Target, a tetratricopeptide repeat protein from Gammaproteobacteria: MLWLLLTTQLNATTVDCQQLYQQHLETDMKLTYQQFDQTEGSGFRPLAKQCKTEAVQLVKDYIKANNSQEDSLRWHIAQLLGELGNFDEAIQYAQSTIRTEESDGFNWNDYVLGYIAYWQNDIKTLQKQIETLESASAHFGNVMNANLLKTFLEELKSDNC

Starting design, a 63-residue minibinder: MTLEEVIEEIVEKLLEKMAKIPIEELPEGLVEYLDELMEENPDDEIVREAAEEIKKFIYQTMV

This is the structural model for those sequences.
């Protein structure tokens, strides 16, 4: 009786990330981009909450299975890797989203460079990218991204106290 | 009000929340606000369109 109760409590707190990944792999490759990436509780997002390493792999699998051209999927891989502390690989994936063509008033490259600066603890570059994004305020996305980067800047500055 | 004007108003409110929410709670806090806004305005198609556009942006770039 006591042994069974103790075993049950231990198992109830354990998450099997590989089992969750396999379940997602069987159901998620046929999801639309909207369902996989843009919907809370759907696609990679529930897996990423508990199993970030496996979520990285699931996004890679989705890209391959769908031959996806969506830069946001590679960007989410970069963000997950950064949260895992795998900065070298995170930067490689983030750099793969850099645009060489004219922007539509949305400063994607400045946002990505600011994010990379955050992973590198480069306060000077991060501040520069925030200022650039704020100056491009006609696109609401630049304003929102600048404010996200400001929370990272505040984090870096508080860690240096 | 135009779609652009509604987006600007919602973004202003989101910026206020971003200043007050801990960084680890930002994605859920912002999306929760947008979902509540749509629930509180079920018959306002401009509010719904604006909130969904911003929500798509959040999911594509911020989280």

The site has a largely nonpolar side and a more polar one. On the first, binder helices 1 and 3 cover target F140 and M144, while binder M18 and I23 extend the contact toward target L148 and F152. On the second, the binder's last residues hydrogen-bond through their backbone to target R45, W75, H76, Q79 and Y111, and binder Y59 lies against target Q38, E40 and R45.

Binding has not been measured, and every structure and effect described here comes from a structure prediction model. At each step a script applies swaps to the incumbent, the best design so far, and the variant is compared with it.

Step 1, I23L with I58V, leaves predicted binding about the same. In helix 2, binder I23 rests on target T151 and F152, and leucine keeps only F152. In helix 3, the shorter valine at 58 all but loses target M144. Some trimming of these contacts appears tolerable, and the starting design remains the incumbent.

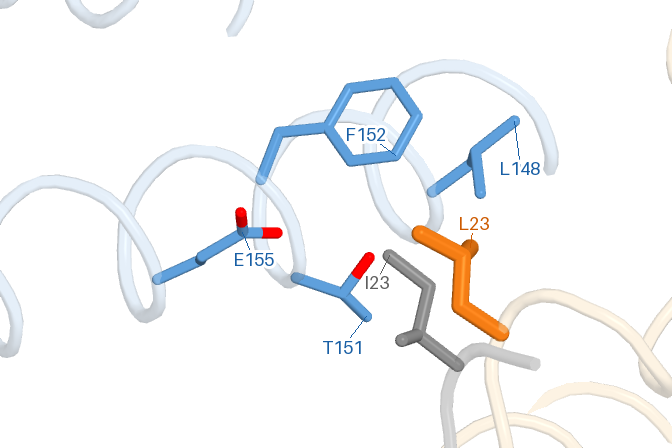
I23L beside target L148, T151, F152 and E155, with the old side chain gray, the new one orange and target residues blue. Dashes in these pictures mark polar contacts in a single prediction; the description keeps to bonds found in a majority of the models.

Step 2, E28L with Q60D, is predicted to improve binding. Binder Q60, in helix 3, only grazes the target, whereas aspartate hydrogen-bonds to target Y33 and Q38 and adds a backbone bond to S72, despite the like charge of target D37 nearby. Binder position 28 makes little contact before or after. The carboxylate at 60, a good acceptor, is the likelier source of the gain, though it is not tested alone. Both swaps are carried forward.

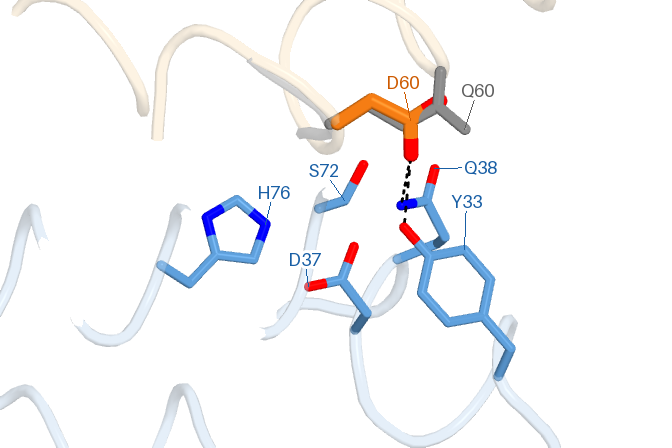
Q60D among target Y33, D37, Q38, S72 and H76.

In step 3, L30N with Y59S comes out far behind in the prediction. Serine at 59 retains the backbone bonds to target R45 and H76, but of the surface that tyrosine covers, it reaches only target Q38, leaving E40 and R45. Asparagine at 30 gives up a marginal contact with target M144. Loss of the aromatic ring is a plausible cause, although a polar residue at 30 could also unsettle the binder's fold. Neither swap is kept.

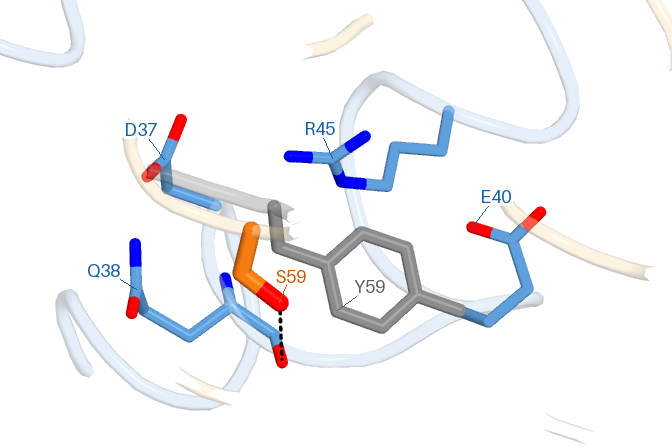
Y59S with target D37, Q38, E40 and R45.

Step 4 combines P27Q and F57H and comes out ahead in the prediction. Binder P27 has no lasting contact, while glutamine reaches from helix 2 to hydrogen-bond with target E40. In helix 3, histidine keeps phenylalanine's contacts with target F106, F140, G141 and M144, and its polar ring hydrogen-bonds to target N145, as binder T61 now does too. Either swap could account for the gain, and both enter the incumbent.

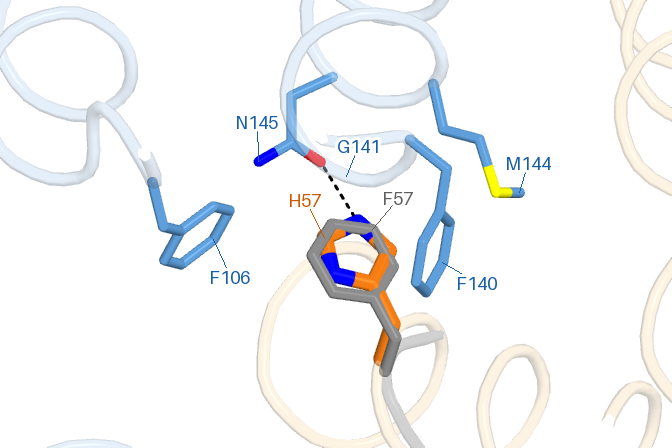
F57H among target F106, F140, G141, M144 and N145.

Step 5, Y59R with D60I, is predicted to impair binding severely and is discarded. The model cannot place the variant reliably, so its contacts are unknown. In the incumbent, Y59 hydrogen-bonds to target E40, and D60 to target Y33 and Q38. An isoleucine side chain cannot form such bonds, and arginine might be repelled by target R45.

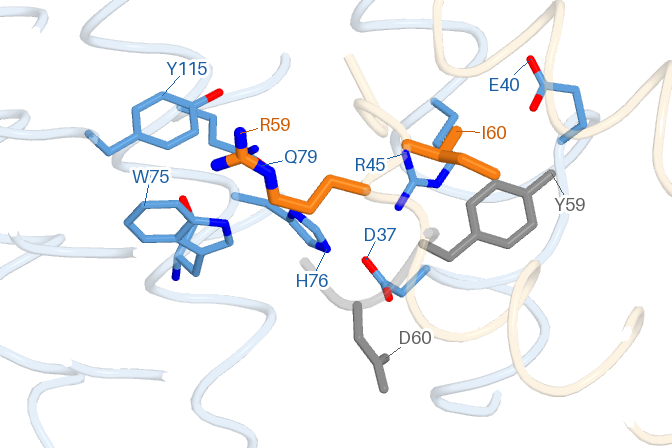
Y59R and D60I laid onto the earlier design's pose, near target D37, E40, R45 and H76.

Step 6 introduces V11F, E53M and M62A, and the variant falls far behind in the prediction. Binder M62, in the terminal loop, lies on target M144 and L148; alanine reaches neither, and its backbone bond moves from target Q79 to R45. Phenylalanine at 11 trades target M144 for H139, and methionine at 53 leaves target F140. Binder L14 and I54 also lose target M144, suggesting that uncovering this residue is costly. The incumbent stands.

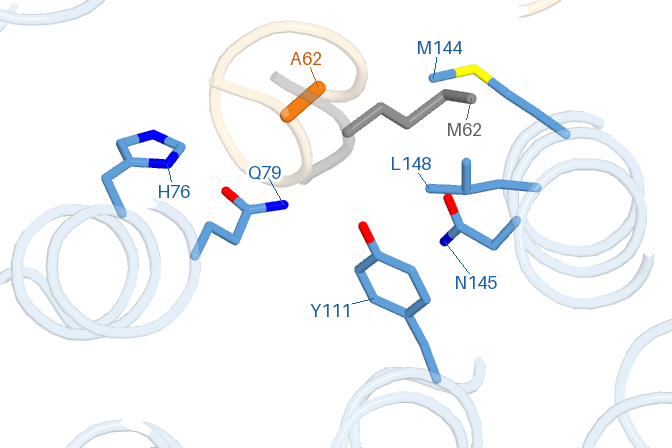
M62A with target Q79, Y111, M144 and L148.

In step 7, V11S with L26N is predicted to impair binding and is dropped. Serine in helix 1 still touches target F140 and M144, as valine does, and asparagine in helix 2 loses only a faint contact with target L148. The contacts do not explain the result well, though both swaps put polar groups where nonpolar ones may be preferred.

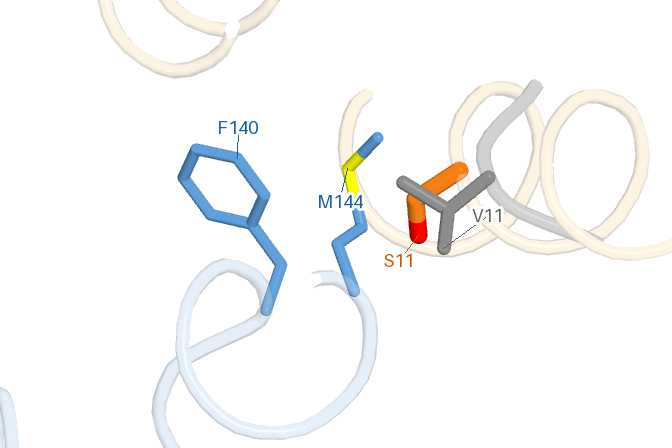
V11S against target F140 and M144.

Step 8, I23L with E53I, comes out level in the prediction. Leucine at 23 holds target F152 but releases L148. At 53, in helix 3, isoleucine lies on target F140 just as glutamate does, so the more nonpolar contact brings no evident benefit in this pairing. The incumbent is unchanged.

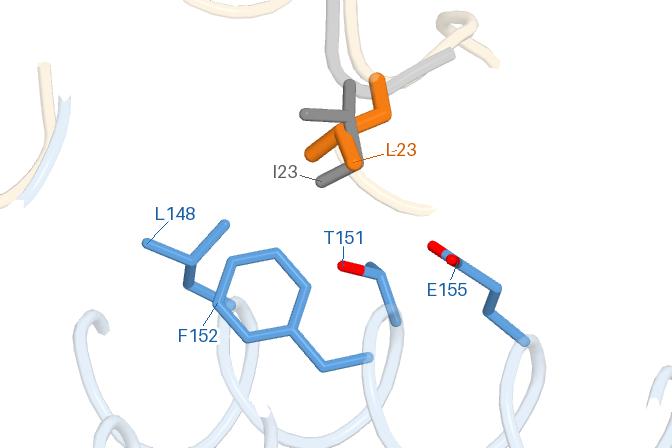
I23L near target L148, T151, F152 and E155.

Step 9 tries I23L, L37V and E53I together, again with no clear change in predicted binding. Binder positions 23 and 53 behave as in step 8. Position 37, in binder helix 2, stays off the target as either leucine or valine. None of the swaps is retained.

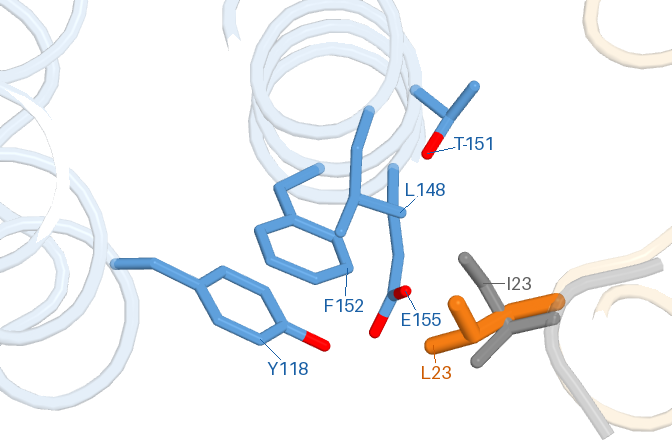
I23L with target Y118, L148, T151, F152 and E155.

Step 10, I58E with T61I, comes out far behind in the prediction and is rejected. No dependable complex emerges. In the incumbent, I58 lies on target M144, while T61 touches target W108, hydrogen-bonds to N145 and makes backbone bonds to W75, Q79 and Y111. A charge against methionine, the loss of threonine's hydroxyl, or both may be responsible.

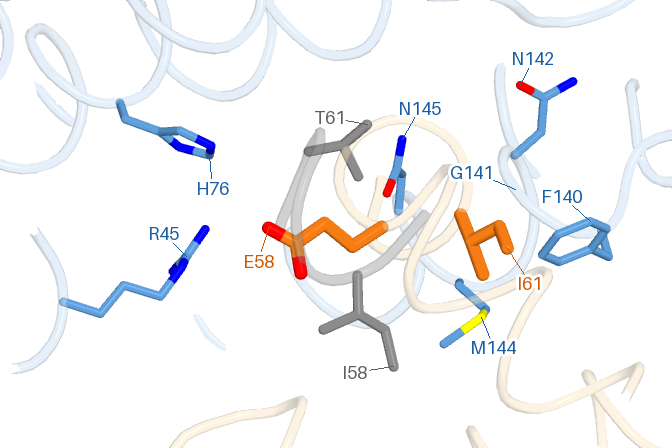
T61I and I58E laid onto the earlier design's pose, near target R45, H76, F140, M144 and N145.

In step 11, M18R, D60N and M62W together are predicted to impair binding. Arginine in helix 1 replaces methionine's packing against target N147 and L148 with hydrogen bonds to N147 and T151. Asparagine at 60 keeps target Y33 and Q38 but loses the backbone bond to S72. Tryptophan at 62 preserves methionine's contacts and adds a bond to target N145. Meanwhile, binder L14 and L15 come away from target M144 and V143, respectively. The new bonds seem not to repay these losses, and the incumbent stays.

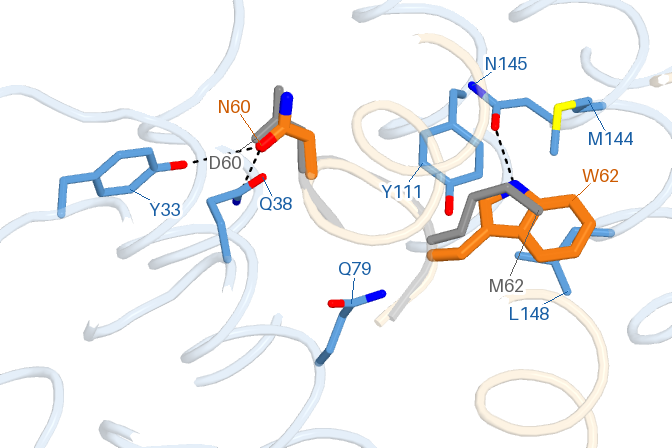
D60N and M62W with target Y33, Q38, Q79, M144, N145 and L148.

Step 12, L37V with E53I, ties with the incumbent in the prediction and is not adopted. Binder position 37 remains away from the interface, and position 53 remains on target F140. Because I23L is absent here, it is unlikely to be masking a benefit in step 9.

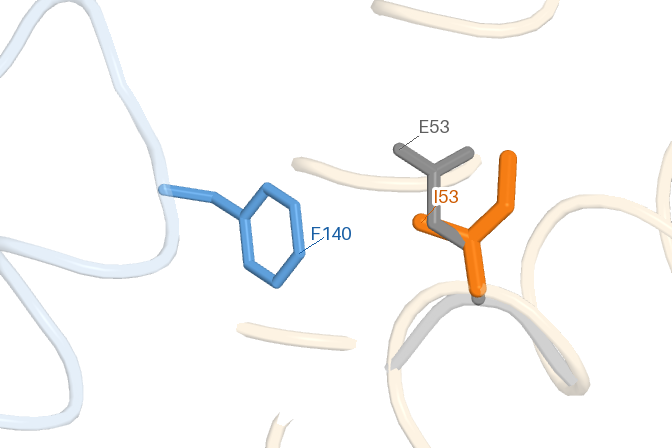
E53I against target F140.

Step 14 follows a test of the binder's tail: in step 13, D60S with V63A is predicted to impair binding greatly, and the variant has no trustworthy placement. Serine may be too short to bridge target Y33 and Q38 as aspartate does. Binder V63 makes backbone bonds to target R45 and H76, which alanine could in principle keep, although valine's bulk may help position the tail. Both swaps are discarded.

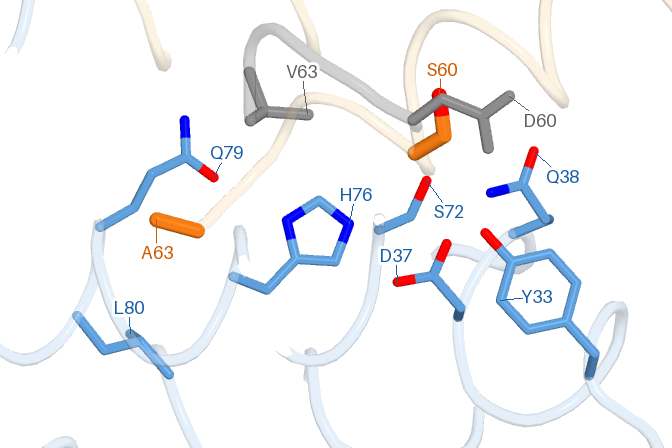
D60S and V63A laid onto the earlier design's pose, near target Y33, Q38, S72, H76 and Q79.

Step 14, comprising E25D, L28E and E53I, is predicted to improve binding. Binder L28 has no persistent contact, whereas the restored glutamate forms a salt bridge with target K49, despite lying near target E40. Position 25 stays off the target, position 53 stays on target F140, and binder Y59 gains a bond to the backbone of target E40. Since earlier combinations containing E53I are neutral, the salt bridge is the most plausible explanation, though it is not isolated. All three swaps are carried forward.

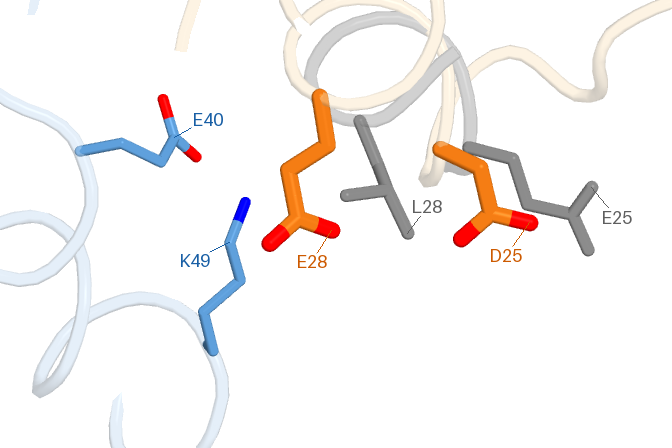
L28E and E25D with target E40 and K49.

In step 15, I7L with K56R makes little difference to predicted binding. Leucine in helix 1 covers target F140 as isoleucine does, and either basic residue at 56 merely brushes target Q38. Binder D60 loses its bond to target Y33 without evident cost, so that bond may be dispensable. The incumbent is retained.

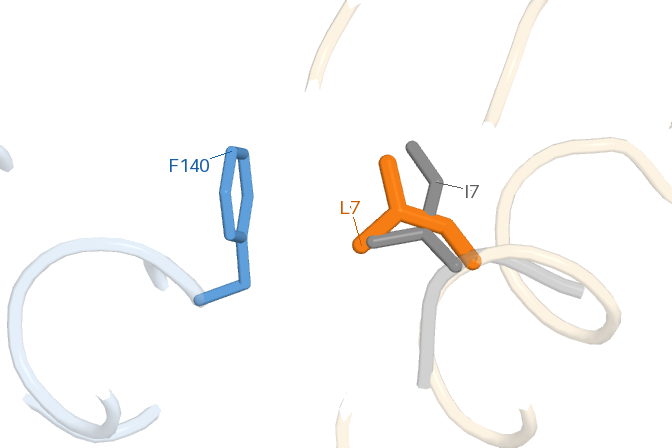
I7L against target F140.

Step 16 applies I7F, T61W and M62T and comes out far behind in the prediction. Position 7 keeps target F140. Tryptophan at 61 retains threonine's backbone bonds, adds hydrogen bonds to target Y111 and N145, and spreads onto M144 and L148. However, threonine at 62 loses methionine's contact with target L148, binder V11 leaves target M144, and binder D60 loses target S72. The large ring may displace its neighbors, or the loss of methionine may dominate. The variant is set aside.

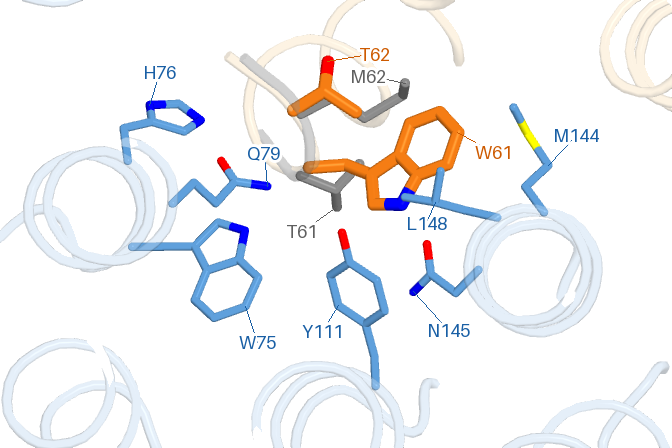
T61W and M62T among target W75, Q79, Y111, M144, N145 and L148.

Step 17, M18H with T61M, leaves predicted binding essentially unchanged. Histidine at 18 keeps methionine's packing against target N147 and L148 and adds hydrogen bonds to N147 and T151. Methionine at 61 preserves the backbone bonds and extends from target Y111 to F106, W108 and N145. Contacts lost by binder L14, L15 and I23 may offset these additions. Neither swap is kept.

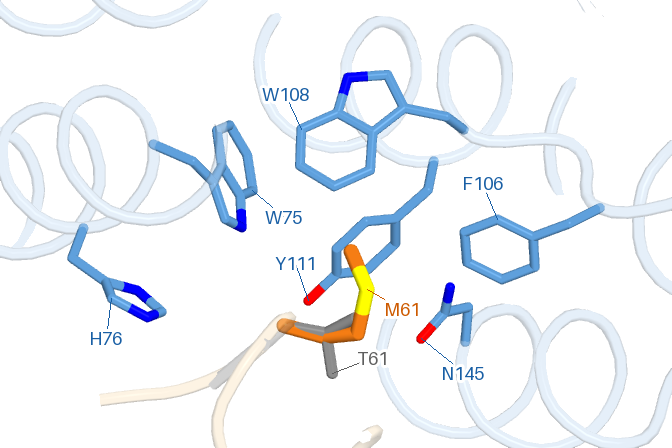
T61M among target W75, F106, W108, Y111 and N145.

The best design overall is the incumbent from step 14, which comes out far ahead of the start in the prediction and has a confidently modelled interface. It carries E25D, P27Q, E53I, F57H and Q60D, with position 28 back at its original glutamate.

Final design: MTLEEVIEEIVEKLLEKMAKIPIEDLQEGLVEYLDELMEENPDDEIVREAAEIIKKHIYDTMV

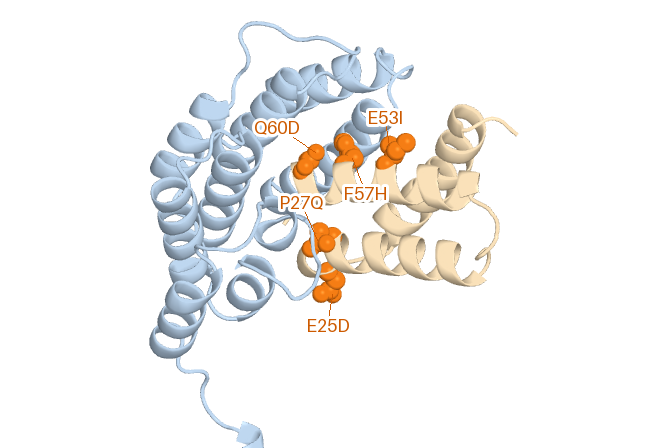
The final complex, with the target pale blue, the binder pale orange and side chains that differ from the start as orange spheres.

The predictions favor a binder that covers the target surface from F140 and M144 to L148 and F152 with nonpolar side chains, here binder I7, V11, L14, L15, M18, I23, I54, I58 and M62. Conservative swaps at 7, 23 and 58 are tolerated, as is either glutamate or isoleucine at 53. At 57, the favored design has a ring that also hydrogen-bonds to target N145.

On the polar side, the predictions favor tyrosine at binder 59, aspartate at 60, and a tail whose backbone can bond to target R45, W75, H76, Q79 and Y111, with threonine or methionine at 61. Glutamine at 27 and glutamate at 28 supply partners for target E40 and K49.

The predictions disfavor variants that replace binder Y59, D60 or M62, put isoleucine or tryptophan at 61, or make positions 11, 26, 30 or 58 polar, although each such swap is tested only alongside others. Extra hydrogen bonds bring no predicted gain in the variants that also lose contact with target M144.